User: The target is the bacterial tRNA threonylcarbamoyladenosine biosynthesis protein TsaE.

Target sequence: MEITTHSTQETKEFANKIAKGISLGMIIALYGDLGSGKTTFTRFLVEALGEKGRVQSPTFVIARKYGHINHVDLYRLSTEQEVEDLGFKDMVEDKESITIVEWPDLAEKLLPKDTLRIYFEYIDESSRRIKL

Starting binder: ESAAAELRRAFLRRVANAYRTERSRRTKFFINLFASEFEDLFRSGASERELIRIVRDFSAFLRSQ

In silico complex, binder last:
Amino acid sequence: MEITTHSTQETKEFANKIAKGISLGMIIALYGDLGSGKTTFTRFLVEALGEKGRVQSPTFVIARKYGHINHVDLYRLSTEQEVEDLGFKDMVEDKESITIVEWPDLAEKLLPKDTLRIYFEYIDESSRRIKL
Amino acid sequence: ESAAAELRRAFLRRVANAYRTERSRRTKFFINLFASEFEDLFRSGASERELIRIVRDFSAFLRSQ
Repeated sequence: MEITTHSTQETKEFANKIAKGISLGMIIALYGDLGSGKTTFTRFLVEALGEKGRVQSPTFVIARKYGHINHVDLYRLSTEQEVEDLGFKDMVEDKESITIVEWPDLAEKLLPKDTLRIYFEYIDESSRRIKL
Repeated sequence: ESAAAELRRAFLRRVANAYRTERSRRTKFFINLFASEFEDLFRSGASERELIRIVRDFSAFLRSQ
């Protein structure tokens, strides 16, 4: 399934639509380079899944928990051992949580077979492509 | 009732059956997403051709699982 967005508002609407179909125990892996719209979508998705009033800016935080949501960003990690040391396996095995992982390449071996994978692509100044 | 309404009823029955028997959370997610897309198009007055395309894509998706 594929959608093209032409504004930040369309990205928000799509994130809200995706959030409605996500249930406890799901793992969502997000792929995309800087400028692809991934970070914008991810903020909207976490906000839609999270409790009201929680907003987080992860400057030093590789992983953060919002109630039942694990939000993990592996961009700054260099080795599979660092992913293991985070306790990432425990996060993805927890049936009572939702795990959202950005930059998932180092974690690929730990992702369940039924992981929801979402791919982001830059098209032009106002347009992005989202594939899932 | 119209052809589109009959198509909707038949399609949603297939969705419910697929969802009920499915064990994969990922596959359940997509089953619901196809249903949501169909309903959005149906409510907006989309052509029967557009509705049939969603049904066909849903059938192809299920076969690929």

Reply: All structures and binding effects discussed here are predicted by computation, not measured.

User: What is the expected outcome of Asp40Phe in the binder, relative to the starting design?

Reply: Binding is likely impaired. Asp40, in the binder's second helix, forms a salt bridge with target Lys17, which phenylalanine cannot do. That may contribute, though the variant has no reliable placement to inspect. The starting design remains the incumbent.

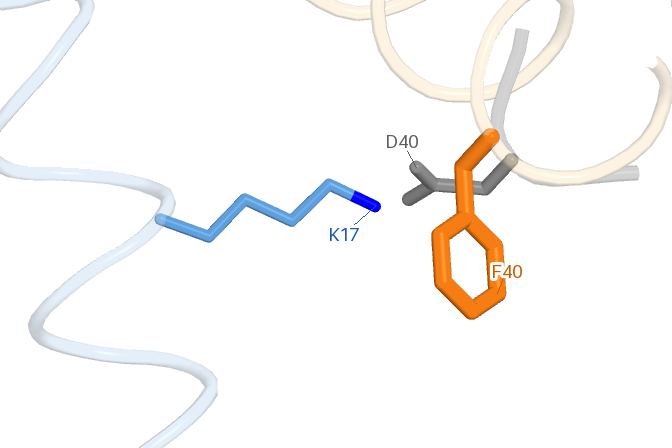
Asp40Phe beside target Lys17, with the old side chain gray, the new one orange and target residues blue. Throughout, dashed lines are the polar contacts of just the one model drawn; the description keeps to bonds found in a majority of the models.

User: Which binds more tightly, the Ser24His + Phe29His variant or the incumbent?

Reply: The incumbent, by a wide predicted margin. The binder's loop residue Ser24 only grazes target Asp114, but Phe29, in the second helix, nestles among target Ile18, Gly21, Ile22, Met26, Leu116 and Leu132. Polar histidine plausibly suits that greasy pocket poorly, although the variant docks uncertainly and the two changes cannot be separated.

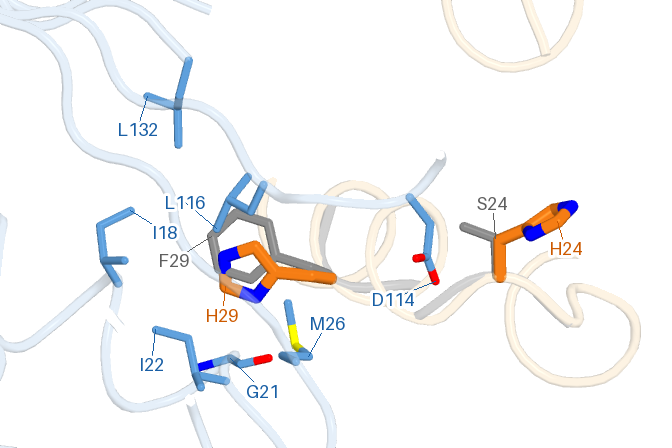
Ser24His + Phe29His laid onto the incumbent's pose, with target Ile18, Met26, Asp114, Leu116 and Leu132.

User: Does Phe29Trp cost us anything in binding?

Reply: Yes, binding is predicted to drop, and no dependable pose emerges. Tryptophan is still aromatic and largely nonpolar, but its double ring may be too bulky for the pocket that holds phenylalanine.

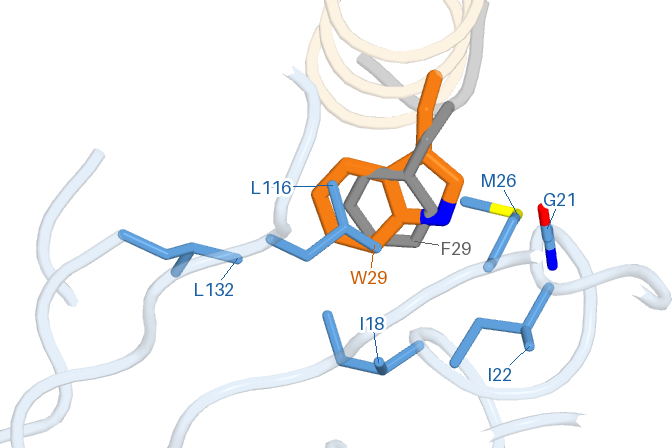
Phe29Trp among target Ile18, Gly21, Ile22, Met26, Leu116 and Leu132.

User: Would Leu33Met leave the binder binding any differently?

Reply: Yes, more strongly in the model, so this becomes the incumbent. Leu33, a helical turn beyond Phe29, rests against target Met1, Lys17 and Ile18. Methionine keeps those contacts and also reaches Gly21, perhaps because its unbranched chain follows the surface better. Elsewhere, binder Arg25 leaves target Gly25 and engages Asp114, including through a salt bridge. Binder Asp40 loses its bridge to Lys17, so that pair appears dispensable.

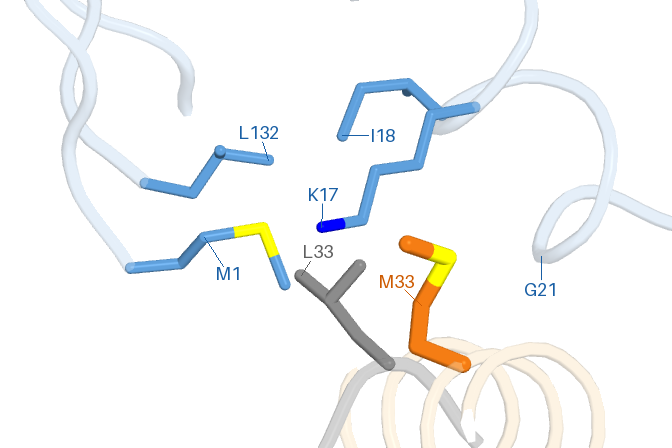
Leu33Met with target Met1, Lys17, Ile18, Gly21 and Leu132.

User: Does Met33Glu weaken binding?

Reply: Yes, severely, according to the prediction, which leaves the binder's position unresolved. Although target Lys17 is nearby, glutamate would put a charge against nonpolar Met1 and Ile18, a likely poor exchange for methionine's packing.

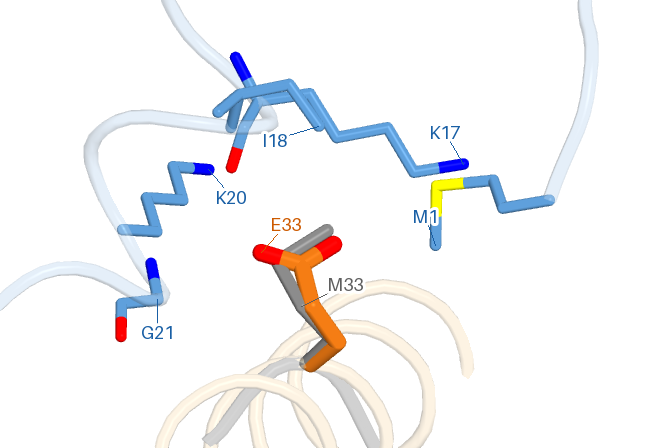
Met33Glu laid onto the incumbent's pose, near target Met1, Lys17, Ile18, Lys20 and Gly21.

User: Would Phe29Tyr make the binder better?

Reply: Probably not; it looks far worse, with no trustworthy docking. Tyrosine adds only a hydroxyl, but the hydrophobic pocket around Phe29 may accommodate neither its extra length nor its polarity.

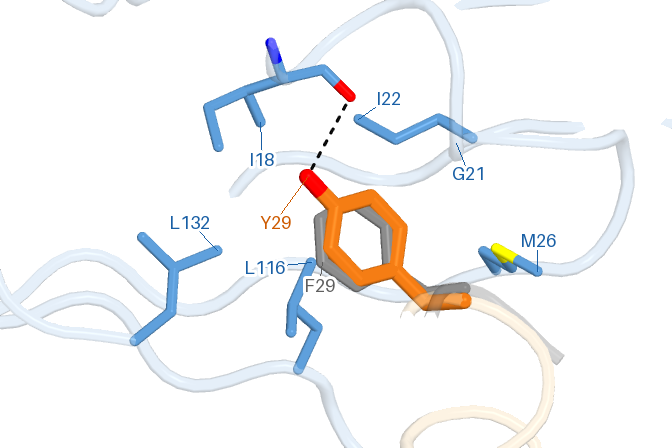
Phe29Tyr among target Ile18, Gly21, Ile22, Met26, Leu116 and Leu132.

User: How is Phe30His expected to fare against the incumbent?

Reply: Binding is likely greatly impaired. Phe30, next along the second helix, covers Met1, Leu116 and Leu132 on the target's strands. The variant finds no convincing placement, and histidine's smaller, more polar ring presumably covers this patch less well.

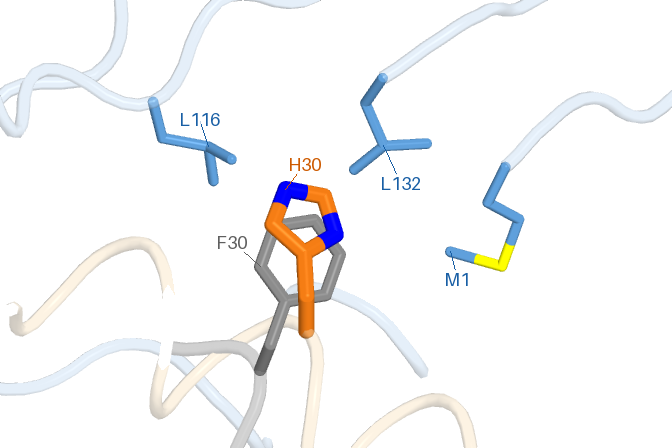
Phe30His beside target Met1, Leu116 and Leu132.

User: Which is the tighter binder, Ser24Asn or the incumbent?

Reply: The Ser24Asn variant is predicted to be, and it takes over as incumbent. Both serine and asparagine merely brush target Asp114 from the binder's loop, so the contacts do not explain the gain.

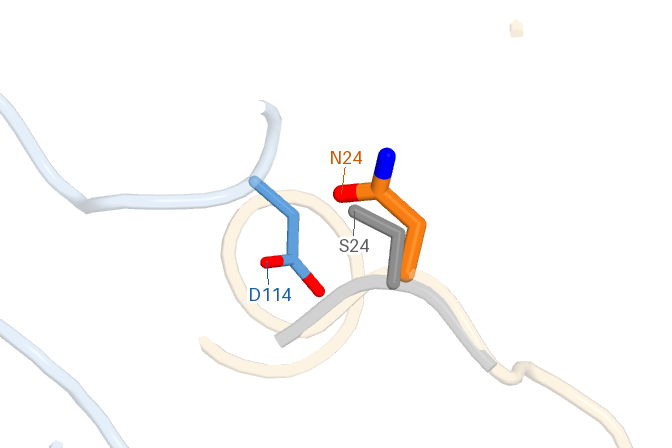
Ser24Asn near target Asp114.

User: Is there a binding cost to Arg23Tyr + Arg25Ile?

Reply: Yes, a large predicted loss, with no settled pose. The binder's loop residue Arg23 hardly meets target Asp114. Arg25, at the start of the second helix, forms a salt bridge with Asp114, hydrogen-bonds to the backbone of target Gly25 and lies against Met26 and Pro112. Isoleucine cannot supply those polar side-chain interactions, but this pair alone cannot show which change is responsible.

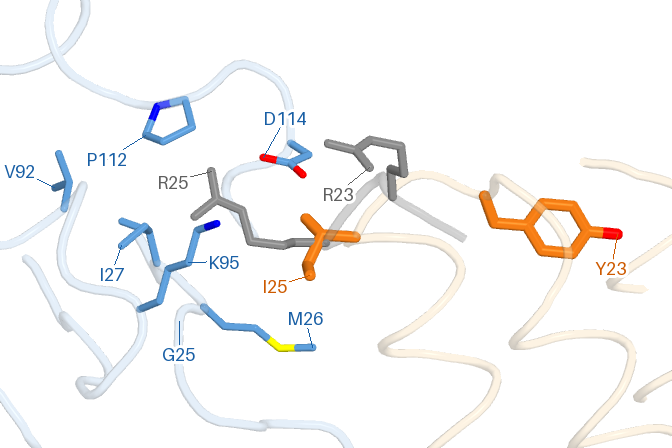
Arg23Tyr + Arg25Ile with target Gly25, Met26, Lys95, Pro112 and Asp114.

User: Would Ser36Val alter how well the binder holds the target?

Reply: Yes, it is expected to bind more strongly and becomes the incumbent. Both residues touch target Lys20 from the second helix, and valine may be a better partner for the nonpolar stem of that lysine. Binder Arg26 also gains contact with target Asp114, and Phe30 with Leu116, while Met33 slips away from Gly21.

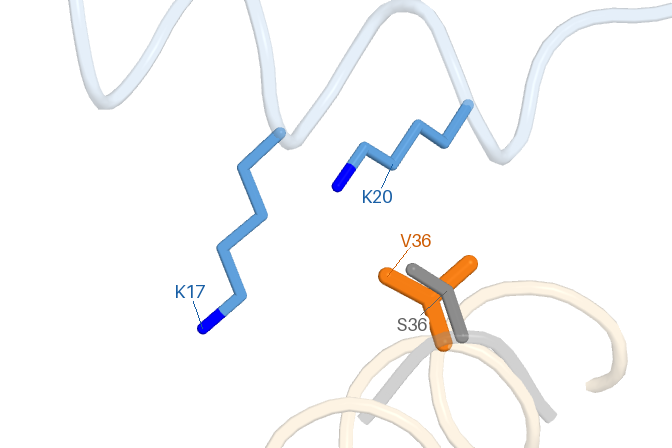
Ser36Val beside target Lys17 and Lys20.

User: Does Phe30Tyr weaken binding?

Reply: No, predicted binding looks about the same, so the incumbent stays. Tyrosine retains the contacts with target Met1, Leu116 and Leu132 and adds a hydrogen bond to the Leu132 backbone. Binder Arg26 gains hydrogen bonds to the backbone of target Lys113 and Thr115, while Arg25 loses contact with Met26. This site seems to tolerate a hydroxyl, but the extra bonds bring no net benefit.

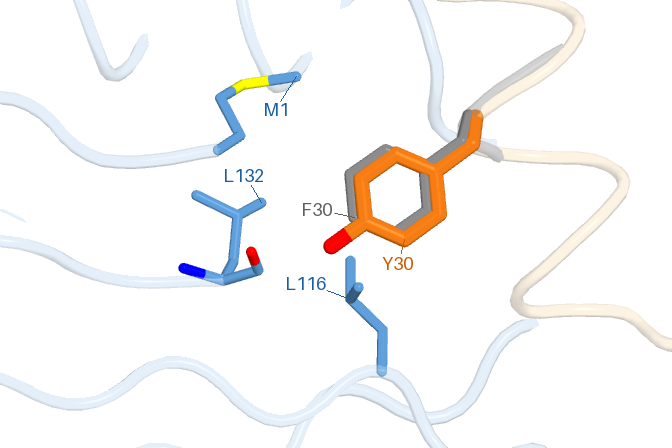
Phe30Tyr with target Met1, Leu116 and Leu132.

User: Would Phe38Leu improve the binder?

Reply: Probably not; it looks unchanged and is not carried forward. Neither side chain at this second-helix position makes lasting contact with the target, which fits the neutral prediction.

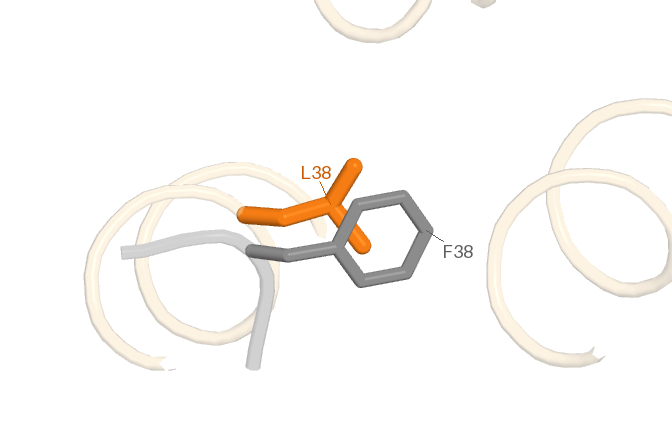
Phe38Leu, with no target residue close enough to draw.

User: What should we expect from Arg25Val?

Reply: Binding is likely much weaker than the incumbent's. Valine still touches target Met26 and Asp114, and its backbone keeps a hydrogen bond to Asp114. Gone are the salt bridge, the hydrogen bond to Gly25 and the contact with Pro112. Arginine's reach and charge appear to outweigh any repulsion from nearby target Lys95.

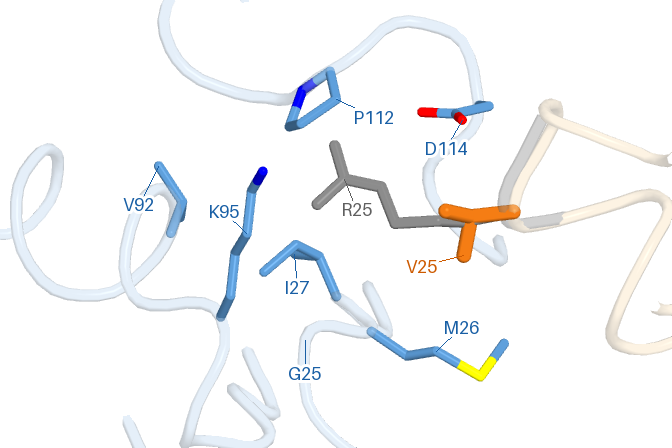
Arg25Val with target Gly25, Met26, Lys95, Pro112 and Asp114.

User: With Asn24 and Val36 now in place, which binds more tightly, Phe29Tyr or the incumbent?

Reply: The incumbent is predicted to, by far. This time tyrosine is modelled in the pocket, hydrogen-bonding to the backbone of target Ile18. Binder Met33 regains target Gly21, but Asn32 loses its hold on Gly21 and Arg25 its contact with Met26. The new bond apparently fails to pay for burying a hydroxyl and unsettling the neighbours.

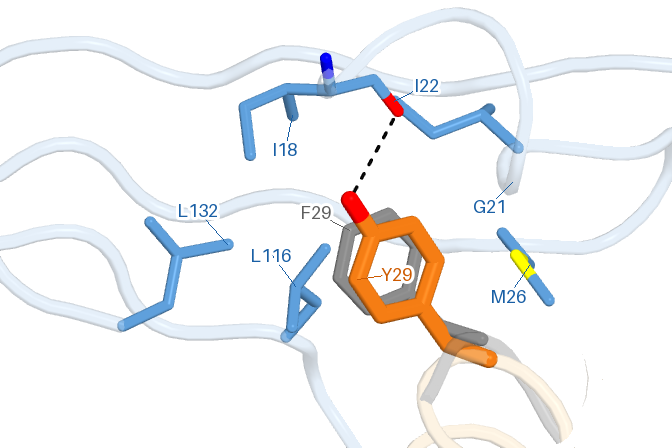
Phe29Tyr in the updated binder, among target Ile18, Gly21, Ile22, Met26, Leu116 and Leu132.

User: Do we give up any binding with Phe29Met?

Reply: Yes, a great deal in the prediction, and the docking becomes uncertain. Methionine is hydrophobic, so greasiness alone seems insufficient. The pocket probably needs the flat, rigid shape of a phenyl ring.

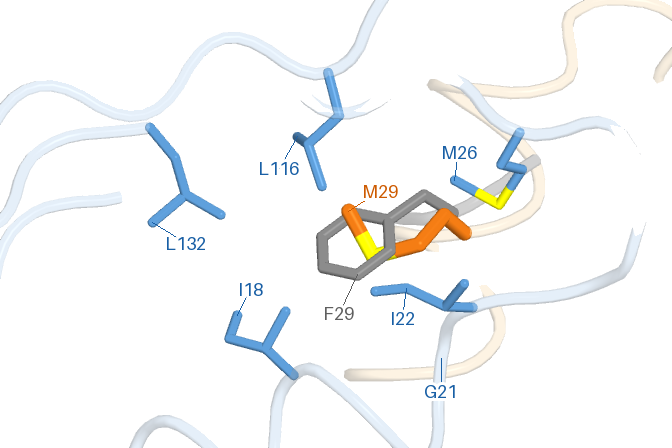
Phe29Met among target Ile18, Gly21, Ile22, Met26, Leu116 and Leu132.

User: Would Asn32Ala + Ile52Glu bind any differently from the incumbent?

Reply: Yes, more strongly by prediction, making it the new incumbent. Asn32, in the second helix, leans on target Gly21 and hydrogen-bonds to its backbone, whereas alanine only skims it. Position 52, in the third helix, has no persistent target contact either way. The contacts do not account for the gain. Alanine may stabilize the helix, but neither change can be credited alone.

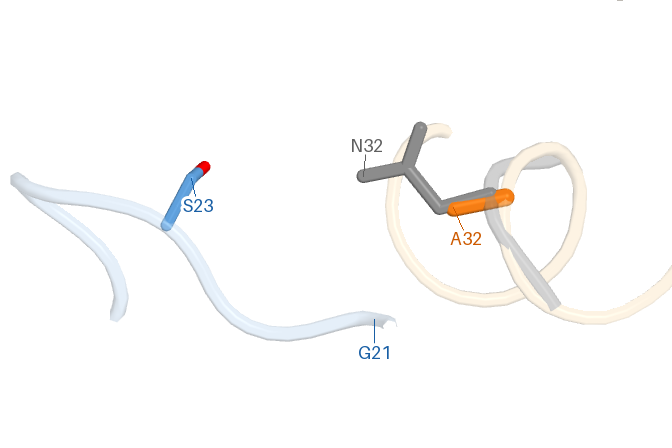
Asn32Ala near target Gly21 and Ser23.

User: Does Phe29Ser weaken binding?

Reply: Yes, the expected loss is large, and the binder has no credible pose. Small, polar serine would presumably leave most of the hydrophobic pocket empty. The incumbent stays.

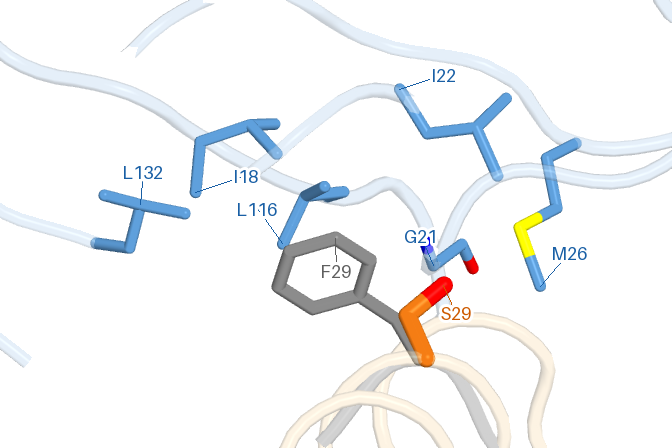
Phe29Ser laid onto the incumbent's pose, among target Ile18, Gly21, Ile22, Met26, Leu116 and Leu132.

User: Which design is best overall, and what does this target want?

Reply: The best carries Ser24Asn + Asn32Ala + Leu33Met + Ser36Val + Ile52Glu. It is predicted to bind far better than the starting design, with a confidently modelled interface.

Final binder: ESAAAELRRAFLRRVANAYRTERNRRTKFFIAMFAVEFEDLFRSGASERELERIVRDFSAFLRSQ

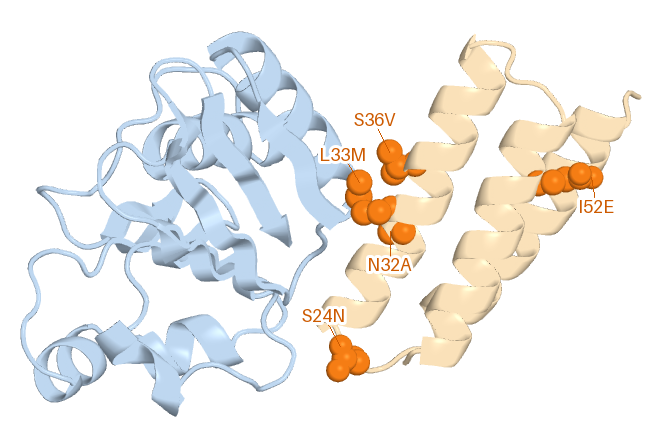
The final complex, with the target pale blue, the binder pale orange and side chains that differ from the start as orange spheres.

The predictions favor a binder whose second helix lays nonpolar side chains across the target's hydrophobic surface. Phe29 is the anchor, in the pocket lined by target Ile18, Gly21, Ile22, Met26, Leu116 and Leu132. Beside it, position 30 suits phenylalanine or tyrosine over target Met1, Leu116 and Leu132. Methionine is preferred at 33, against target Met1, Lys17 and Ile18, and valine at 36, against target Lys20.

Polar contacts flank this core. Binder Arg25 ties into target Asp114 and the Gly25 backbone, with Arg26 also meeting Asp114. In the final model, binder Glu37 pairs with target Lys17, and Tyr19 hydrogen-bonds to target Ser23, though neither was varied. Asn24 and the Ala32 and Glu52 pair are also favored, for reasons the contacts leave open.

The predictions argue against replacing Phe29 with anything tried, or using histidine at 30, glutamate at 33, phenylalanine at 40 or a short hydrophobic residue at 25. An added hydrogen bond is no guarantee of improvement here, where shape and nonpolar fit appear to matter more.